# Designing a minibinder against a plasmid mobilization protein

The target is a plasmid mobilization protein from Eubacteriales.

Target sequence: MKRTRSHQVSFRLNYKEYALLQRKLAASGKSLTEFFIETISKGKVIVISDYIPLLSELKRQGVNLNQLARRANQFSPLTEQELLTTLQQCQNTYRRLYELSKKIGA

Starting binder sequence: MSLAERAAEYFFEYVPKYGDEEDRMLGQSFAQVVLFVLSGPNREDHKELARLILKLVKKRMKNKKLVEYAEELYREAMKV

Structure prediction before any mutation:
Amino acid sequence: MKRTRSHQVSFRLNYKEYALLQRKLAASGKSLTEFFIETISKGKVIVISDYIPLLSELKRQGVNLNQLARRANQFSPLTEQELLTTLQQCQNTYRRLYELSKKIGA
Amino acid sequence: MSLAERAAEYFFEYVPKYGDEEDRMLGQSFAQVVLFVLSGPNREDHKELARLILKLVKKRMKNKKLVEYAEELYREAMKV
């Protein structure tokens, strides 16, 4: 048996989701299977649950960003150097998140 | 896609894939502040910080497609 689609996926849609799917299928002229494959081939899914621990870490590391946000909305000028210095201090966190995102496979 | 999903995509995929180290610093900090705008509290403070970081993005970020995407995220974040 060559080129068969041997794996099945099932899921439920509410009314709004079903209507959206039907409109897209009608506009595309494609079968459900071909539409689904084209969509996932072009789309990117961000799995938020995989990122929740990183978001918690970003929140803890973001104290300096929150302080800058308060400073930025005051009448005192925030210099470019102060902004850059704070962003550079966040850079290690962003590097760690980048390395983790590669392990998650996105 | 929601603005939150687009900001997350910029943070986790586009900036790391296409940006160098400085582009990542600028782009990821910008996207993080956009996500803070969406979450509240202190929305107006974070909007102003997003504006300031966007100025650095426009001045210093090398990948101009990343700059254009950041500008689009900014315009949408200011509507919140």
């Amino acid at each position: 048996m060559k080129r068969t689609r041997s794996h099945q996926v099932s899921f439920r849609l509410n009314y709004k989701e079903y209507a959206l799917l039907q409109r897209k299928l009608a506009a595309s002229g494609k079968s459900l299977t071909e539409f689904f494959i084209e969509t996932i081939s072009k789309g990117k899914v961000i799995v938020i649950s995989d990122y929740i621990p990183l978001l918690s870490e970003l929140k803890r590391q973001g104290v300096n960003l929150n302080q800058l946000a308060r400073r930025a909305n005051q009448f005192s000028p925030l210099t470019e150097q102060e902004l850059l210095t704070t962003l550079q201090q966040c850079q290690n966190t962003y590097r760690r998140l980048y390395e983790l995102s590669k392990k998650i496979g996105a | 896609m929601s603005l939150a999903e687009r900001a997350a995509e910029y943070f986790f995929e586009y900036v790391p894939k296409y940006g160098d180290e400085e582009d990542r610093m600028l782009g990821q900090s910008f996207a993080q502040v956009v996500l803070f705008v969406l979450s509240g509290p202190n929305r107006e403070d974070h909007k102003e910080l997003a504006r300031l970081i966007l100025k650095l993005v426009k001045k210093r970020m090398k990948n101009k497609k990343l700059v254009e995407y950041a500008e689009e995220l900014y315009r949408e974040a200011m509507k919140v």

All structures and binding effects here are computed estimates that only experiments could confirm.

## Helix 2 and the salt bridges

Trial 1 makes Q32Y in the binder's helix 2, after which the predicted affinity is about the same as for the starting design. Both side chains hydrogen-bond to the backbone of target L58 and lie against L58 and L65. The ring also reaches target V63 but gives up a hydrogen bond to target Y94, which binder S29 picks up. Gains and losses may cancel, and the starting design stays.

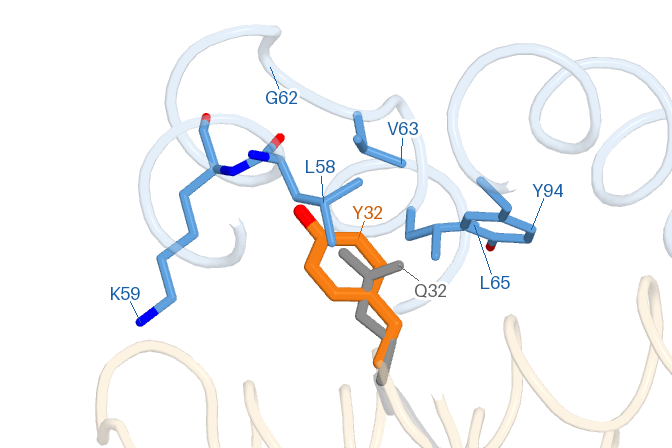
Q32Y near target L58, V63, L65 and Y94, with the old side chain gray, the new one orange and target residues blue. Here and below, any dashes link polar atoms that lie close in one sampled model; the text goes by what most predictions agree on, which may be fewer bonds.

In trial 2, Q28W yields a binder predicted to grip the target more firmly than the starting design. On helix 2, glutamine meets only target Y94, whereas tryptophan spreads across Q91, Y94, R95 and Y98. Its broad ring probably helps by covering aromatic surface and the carbon stems of polar side chains. Q28W is carried forward.

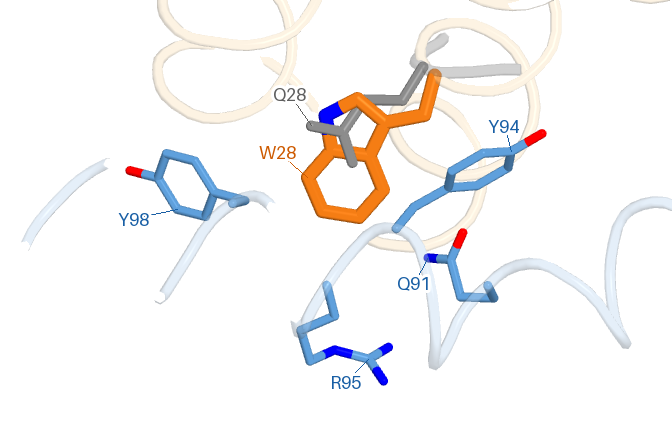
Q28W beside target Q91, Y94, R95 and Y98.

With E21Q and R60E in trial 3, predicted binding weakens greatly. Beforehand, binder E21 on helix 2 forms a salt bridge with target R95, and binder R60 on helix 3 forms one with target E80. Neutralizing one charge and reversing the other plausibly costs both attractions, but the mutant cannot be placed reliably on the target, so its contacts are unknown. Both mutations are discarded.

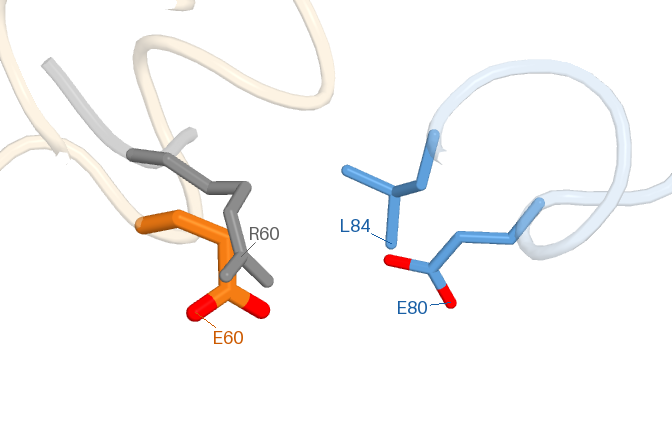
R60E near target E80 and L84.

Trial 4 is F36T, which on this prediction would leave binding little different. The phenylalanine on helix 2 rests against target K59 and G62, while threonine only grazes G62. The ring seems to contribute little, and the best design so far is unchanged.

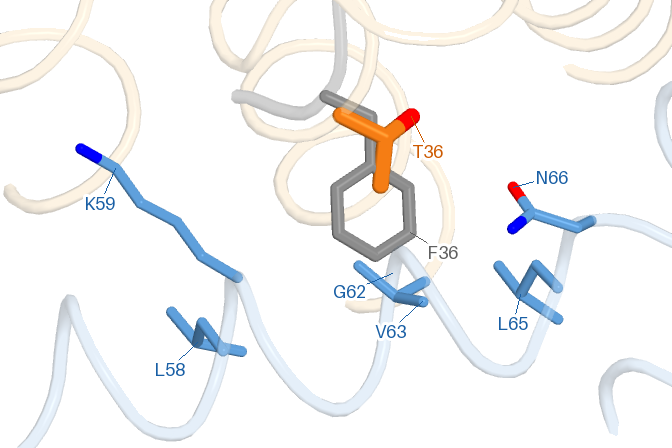
F36T among target residues including K59, G62 and L65.

Engineered into the best design so far in trial 5, L35Y tightens predicted binding. Leucine at this helix 2 position hardly reaches target L55. Tyrosine lies against L55 and S56 and hydrogen-bonds to S56, so a longer side chain with a polar tip appears to suit this mixed surface. L35Y joins Q28W.

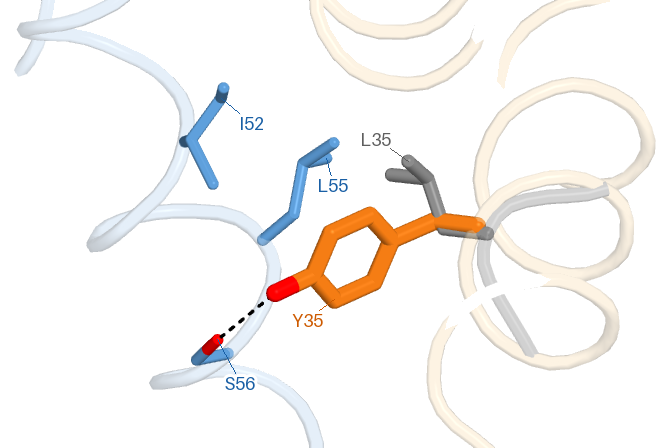
L35Y beside target I52, L55 and S56.

## Helix 3 and the aromatic patch facing helix 1

Trial 6 evaluates E48H with L49Y, both on helix 3. This binder is predicted to bind about as strongly as the best design so far. Histidine gains a hydrogen bond to target N73 but leaves A72, while tyrosine adds A72 and L83 to the leucine's target partners L65, L68 and A69. Some contacts elsewhere disappear, perhaps offsetting these gains. Neither mutation is kept.

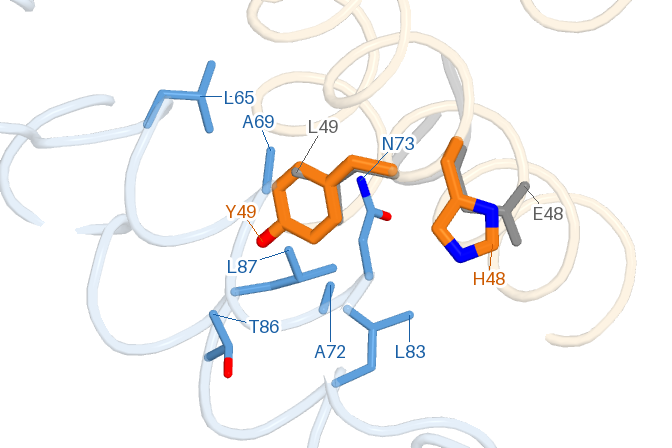
L49Y and E48H near target L65, A69, A72, N73 and L83.

After F12Y and E44M in trial 7, the predicted affinity is much lower. Binder F12 on helix 1 nestles among target Y51, L54, L55, L97, Y98 and S101, and tyrosine loses L55, L97 and Y98. Position 44 on helix 3 only brushes target N73 either way. The likelier cause is a hydroxyl that fits poorly in a largely hydrophobic pocket, although the pairing prevents a firm assignment. Both are dropped.

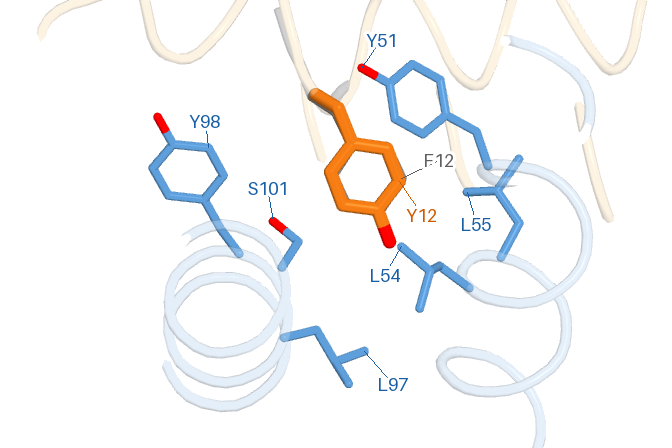
F12Y among target Y51, L54, L55, L97, Y98 and S101.

In trial 8, Y35L with L56V yields a binder expected to grip less firmly than the best design so far. Restoring leucine at 35 removes the packing and hydrogen bond with target S56. On helix 3, the shorter valine keeps target E80 but loses L83 and L84. Undoing the gain of trial 5 could explain the decline, though valine may contribute. The binder retains Y35 and L56.

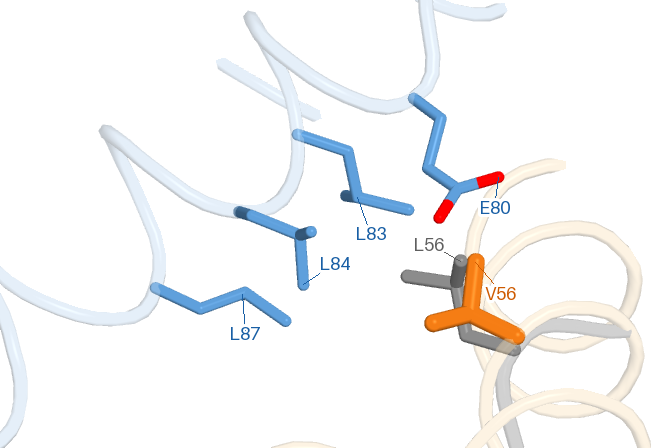
L56V near target E80, L83, L84 and L87.

With F12W alone in trial 9, modelled binding weakens. Tryptophan holds on to target L97, Y98 and S101 but loses Y51, L54 and L55, and other helix 1 residues lose target I46 and I48. The larger ring apparently cannot meet both sides of the pocket as phenylalanine does, so F12 stays.

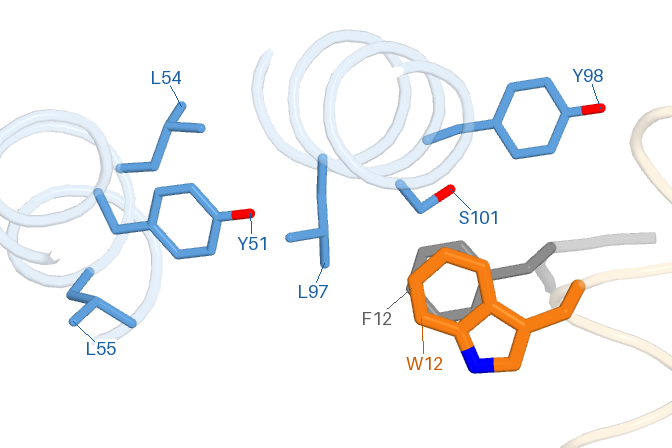
F12W among target Y51, L54, L55, L97, Y98 and S101.

## Polar contacts along the helices

Trial 10 combines Q32Y and E48A, which on this prediction would make binding stronger. The tyrosine adds packing against target V63 and trades the hydrogen bond to target Y94 for bonds to the backbone of K59 and V63. Binder S29 again bonds to target Y94. Alanine keeps the glutamate's contacts with target A72 and N73 while removing a charge.

Q32Y alone makes little difference in trial 1, but that design lacks W28 and Y35. The gain could therefore come from E48A, from the tyrosine in its new setting, or from both. The pair is carried forward.

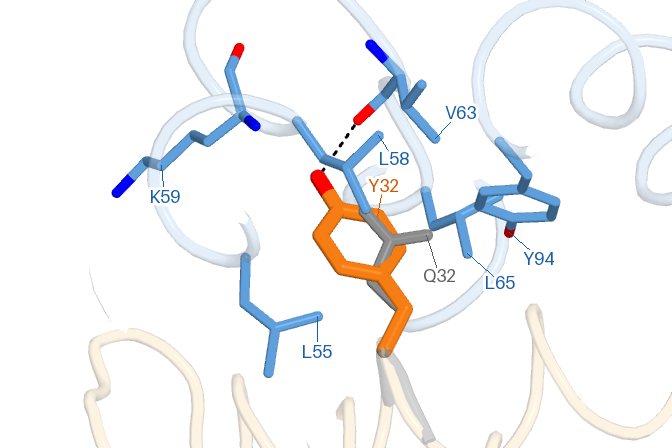
Q32Y near target L58, K59, V63, L65 and Y94.

Introduced together in trial 11, E5D and H46L greatly loosen predicted binding. On helix 1, the shorter aspartate loses the glutamate's contact with target I48. On helix 3, histidine hydrogen-bonds to target N66 and rests on A69, whereas leucine only skims them. Binder F11 also loses target L55 and L58, so the damage may be spread over both helices. Neither mutation is retained.

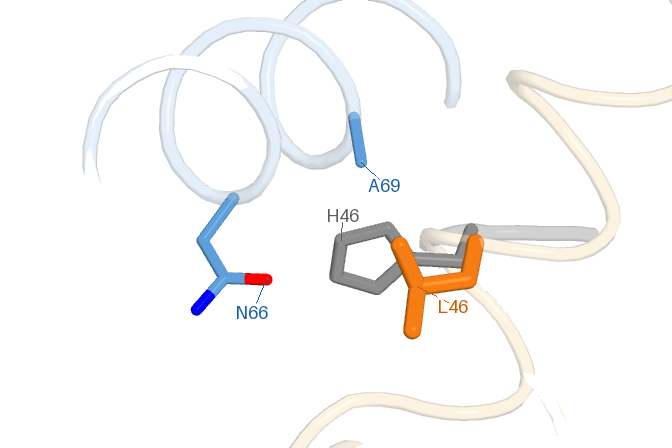
H46L beside target N66 and A69.

Trial 12 evaluates H46L again, now with E44V. This binder is predicted to bind more weakly than the best design so far. Position 44 stays at the fringe of target N73, while L46 touches target A69 but cannot hydrogen-bond to N66. That bond is missing in both H46L trials, which suggests it matters, although neither tests H46L alone. The pair is set aside.

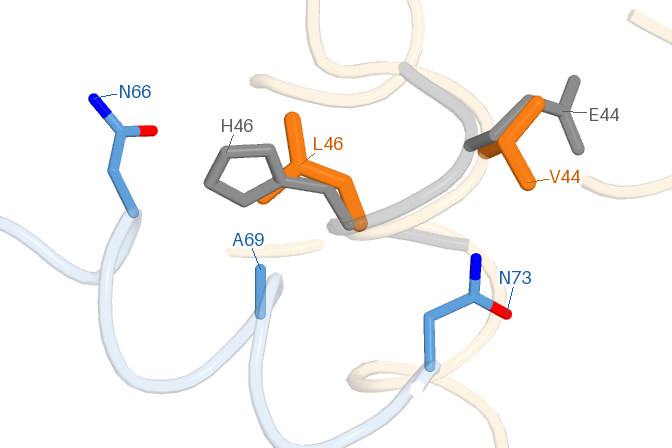
H46L and E44V near target N66, A69 and N73.

After L52Q and K59I on helix 3 in trial 13, the computed affinity is about the same. Glutamine keeps the leucine's contacts with target A72 and L78 and adds a hydrogen bond to the A72 backbone. Isoleucine gives up the lysine's salt bridge to target E80 and finds no lasting partner. The effects may cancel or may both be small, and neither mutation is adopted.

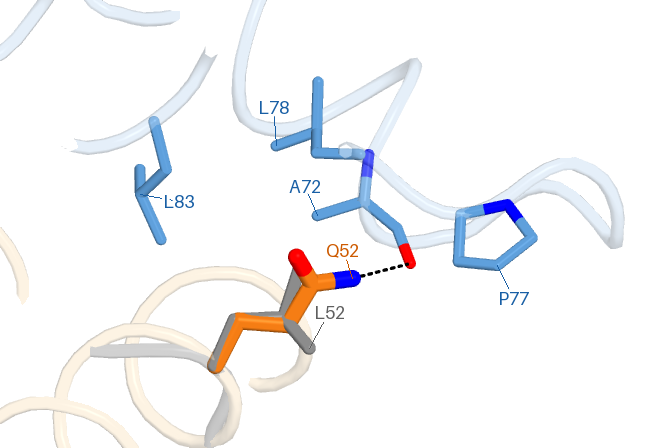
L52Q near target A72, P77, L78 and L83.

## Packing against the target's hydrophobic residues

In trial 14, A8I with Y35L yields a binder predicted to grip about as firmly as the best design so far. On helix 1, alanine touches only target Y51, and isoleucine adds I46 and I48. Leucine at 35 keeps target L55 but loses I52 and S56. Extra packing at 8 may compensate for the missing tyrosine, but the design stays as it is.

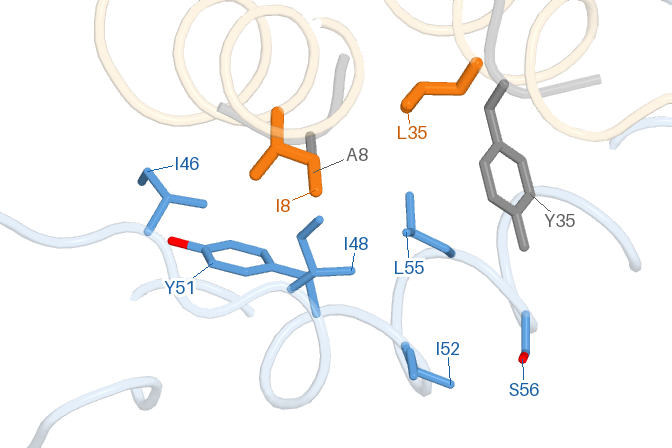
A8I and Y35L with target I46, I48, Y51, I52, L55 and S56.

With L56V alone in trial 15, predicted binding holds roughly steady. Valine again keeps target E80 and loses L83 and L84, so those contacts seem dispensable here. This points toward Y35L as the cause of the decline in trial 8, although the surrounding design differs. L56 remains.

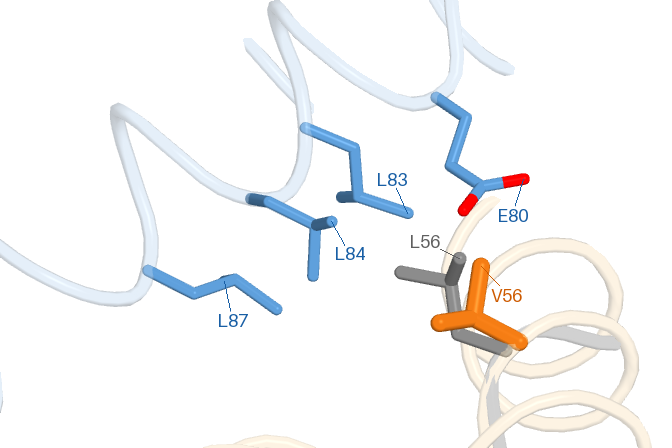
L56V beside target E80, L83, L84 and L87.

Trial 16 is S29M, which on this prediction would make binding far weaker. The serine on helix 2 sits against target L87 and Y94 and hydrogen-bonds to Y94. Methionine also reaches target L65 and T86, but that hydrogen bond disappears, along with the salt bridge from binder E21 to target R95 and the contact of binder W28 with target Q91. Its bulk probably disturbs the surrounding fit, and S29 is kept.

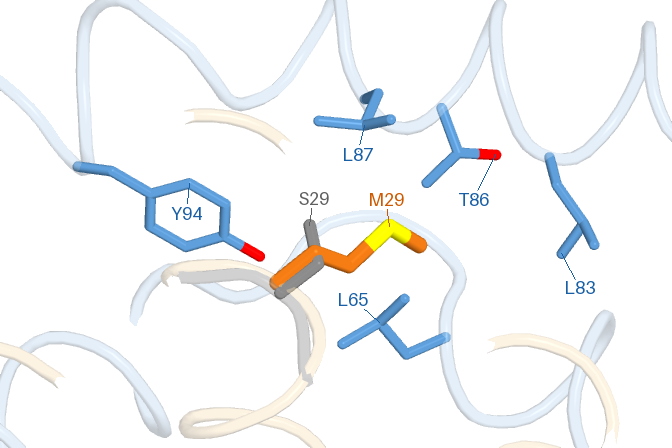
S29M among target L65, L83, T86, L87 and Y94.

Built into the best design so far in trial 17, F11L sharply loosens predicted binding. The phenylalanine on helix 1 spans target L55, L58 and Y94, whereas leucine scarcely reaches L58. Neighboring binder F12 also loses target Y98 and S101. Being hydrophobic seems insufficient here without the ring's reach and shape, and F11 stays.

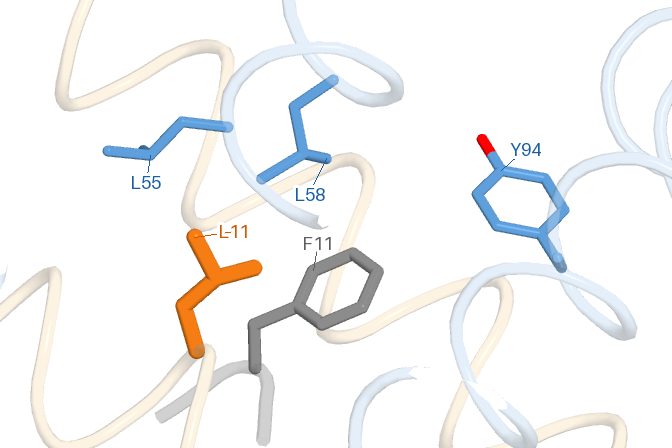
F11L near target L55, L58 and Y94.

Trial 18 evaluates M25L with F36Q, both on helix 2. This binder is predicted to bind more strongly than the best design so far. Leucine keeps target L87 and Q88 and packs against Q91, in place of a hydrogen bond between the binder's backbone and Q91. Glutamine gives up the ring's contact with target K59 and only brushes N66. These contacts do not clearly explain the gain, and neither mutation can take the credit alone. Both are kept.

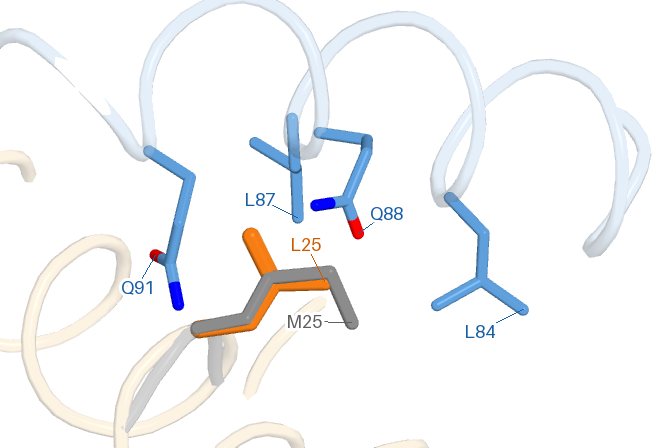
M25L beside target L84, L87, Q88 and Q91.

## The interface as a whole

The best design overall comes from trial 18 and carries M25L, Q28W, Q32Y, L35Y, F36Q and E48A. It is predicted to bind far more strongly than the starting design, with a confidently modelled interface.

Final binder sequence: MSLAERAAEYFFEYVPKYGDEEDRLLGWSFAYVVYQVLSGPNREDHKALARLILKLVKKRMKNKKLVEYAEELYREAMKV

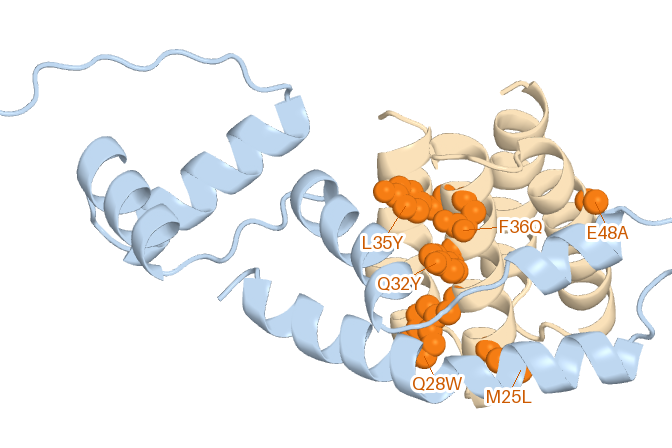
The final complex, with the target pale blue, the binder pale orange and side chains that differ from the start as orange spheres.

Against this target, the predictions favor aromatic side chains matched to their sites on helices 1 and 2. Phenylalanines at binder positions 11 and 12 sit among the target's leucines and tyrosines, tryptophan at 28 covers the target surface from Q91 to Y98, and tyrosine at 35 reaches target L55 and S56. Tyrosine at 32 with alanine at 48, and leucine at 25 with glutamine at 36, are favored as pairs.

Around this core, the predictions favor a small hydrogen-bonding serine at 29. Less certainly, because the evidence comes from paired mutations, they favor histidine at 46 facing target N66, an acidic residue at 21 facing target R95, and a basic one at 60 facing target E80. Binder positions 36 and 56 tolerate smaller side chains. The changes to avoid are shrinking F11, enlarging F12 or giving it a hydroxyl, adding bulk at 29, and removing the complementary charges at 21 and 60 together.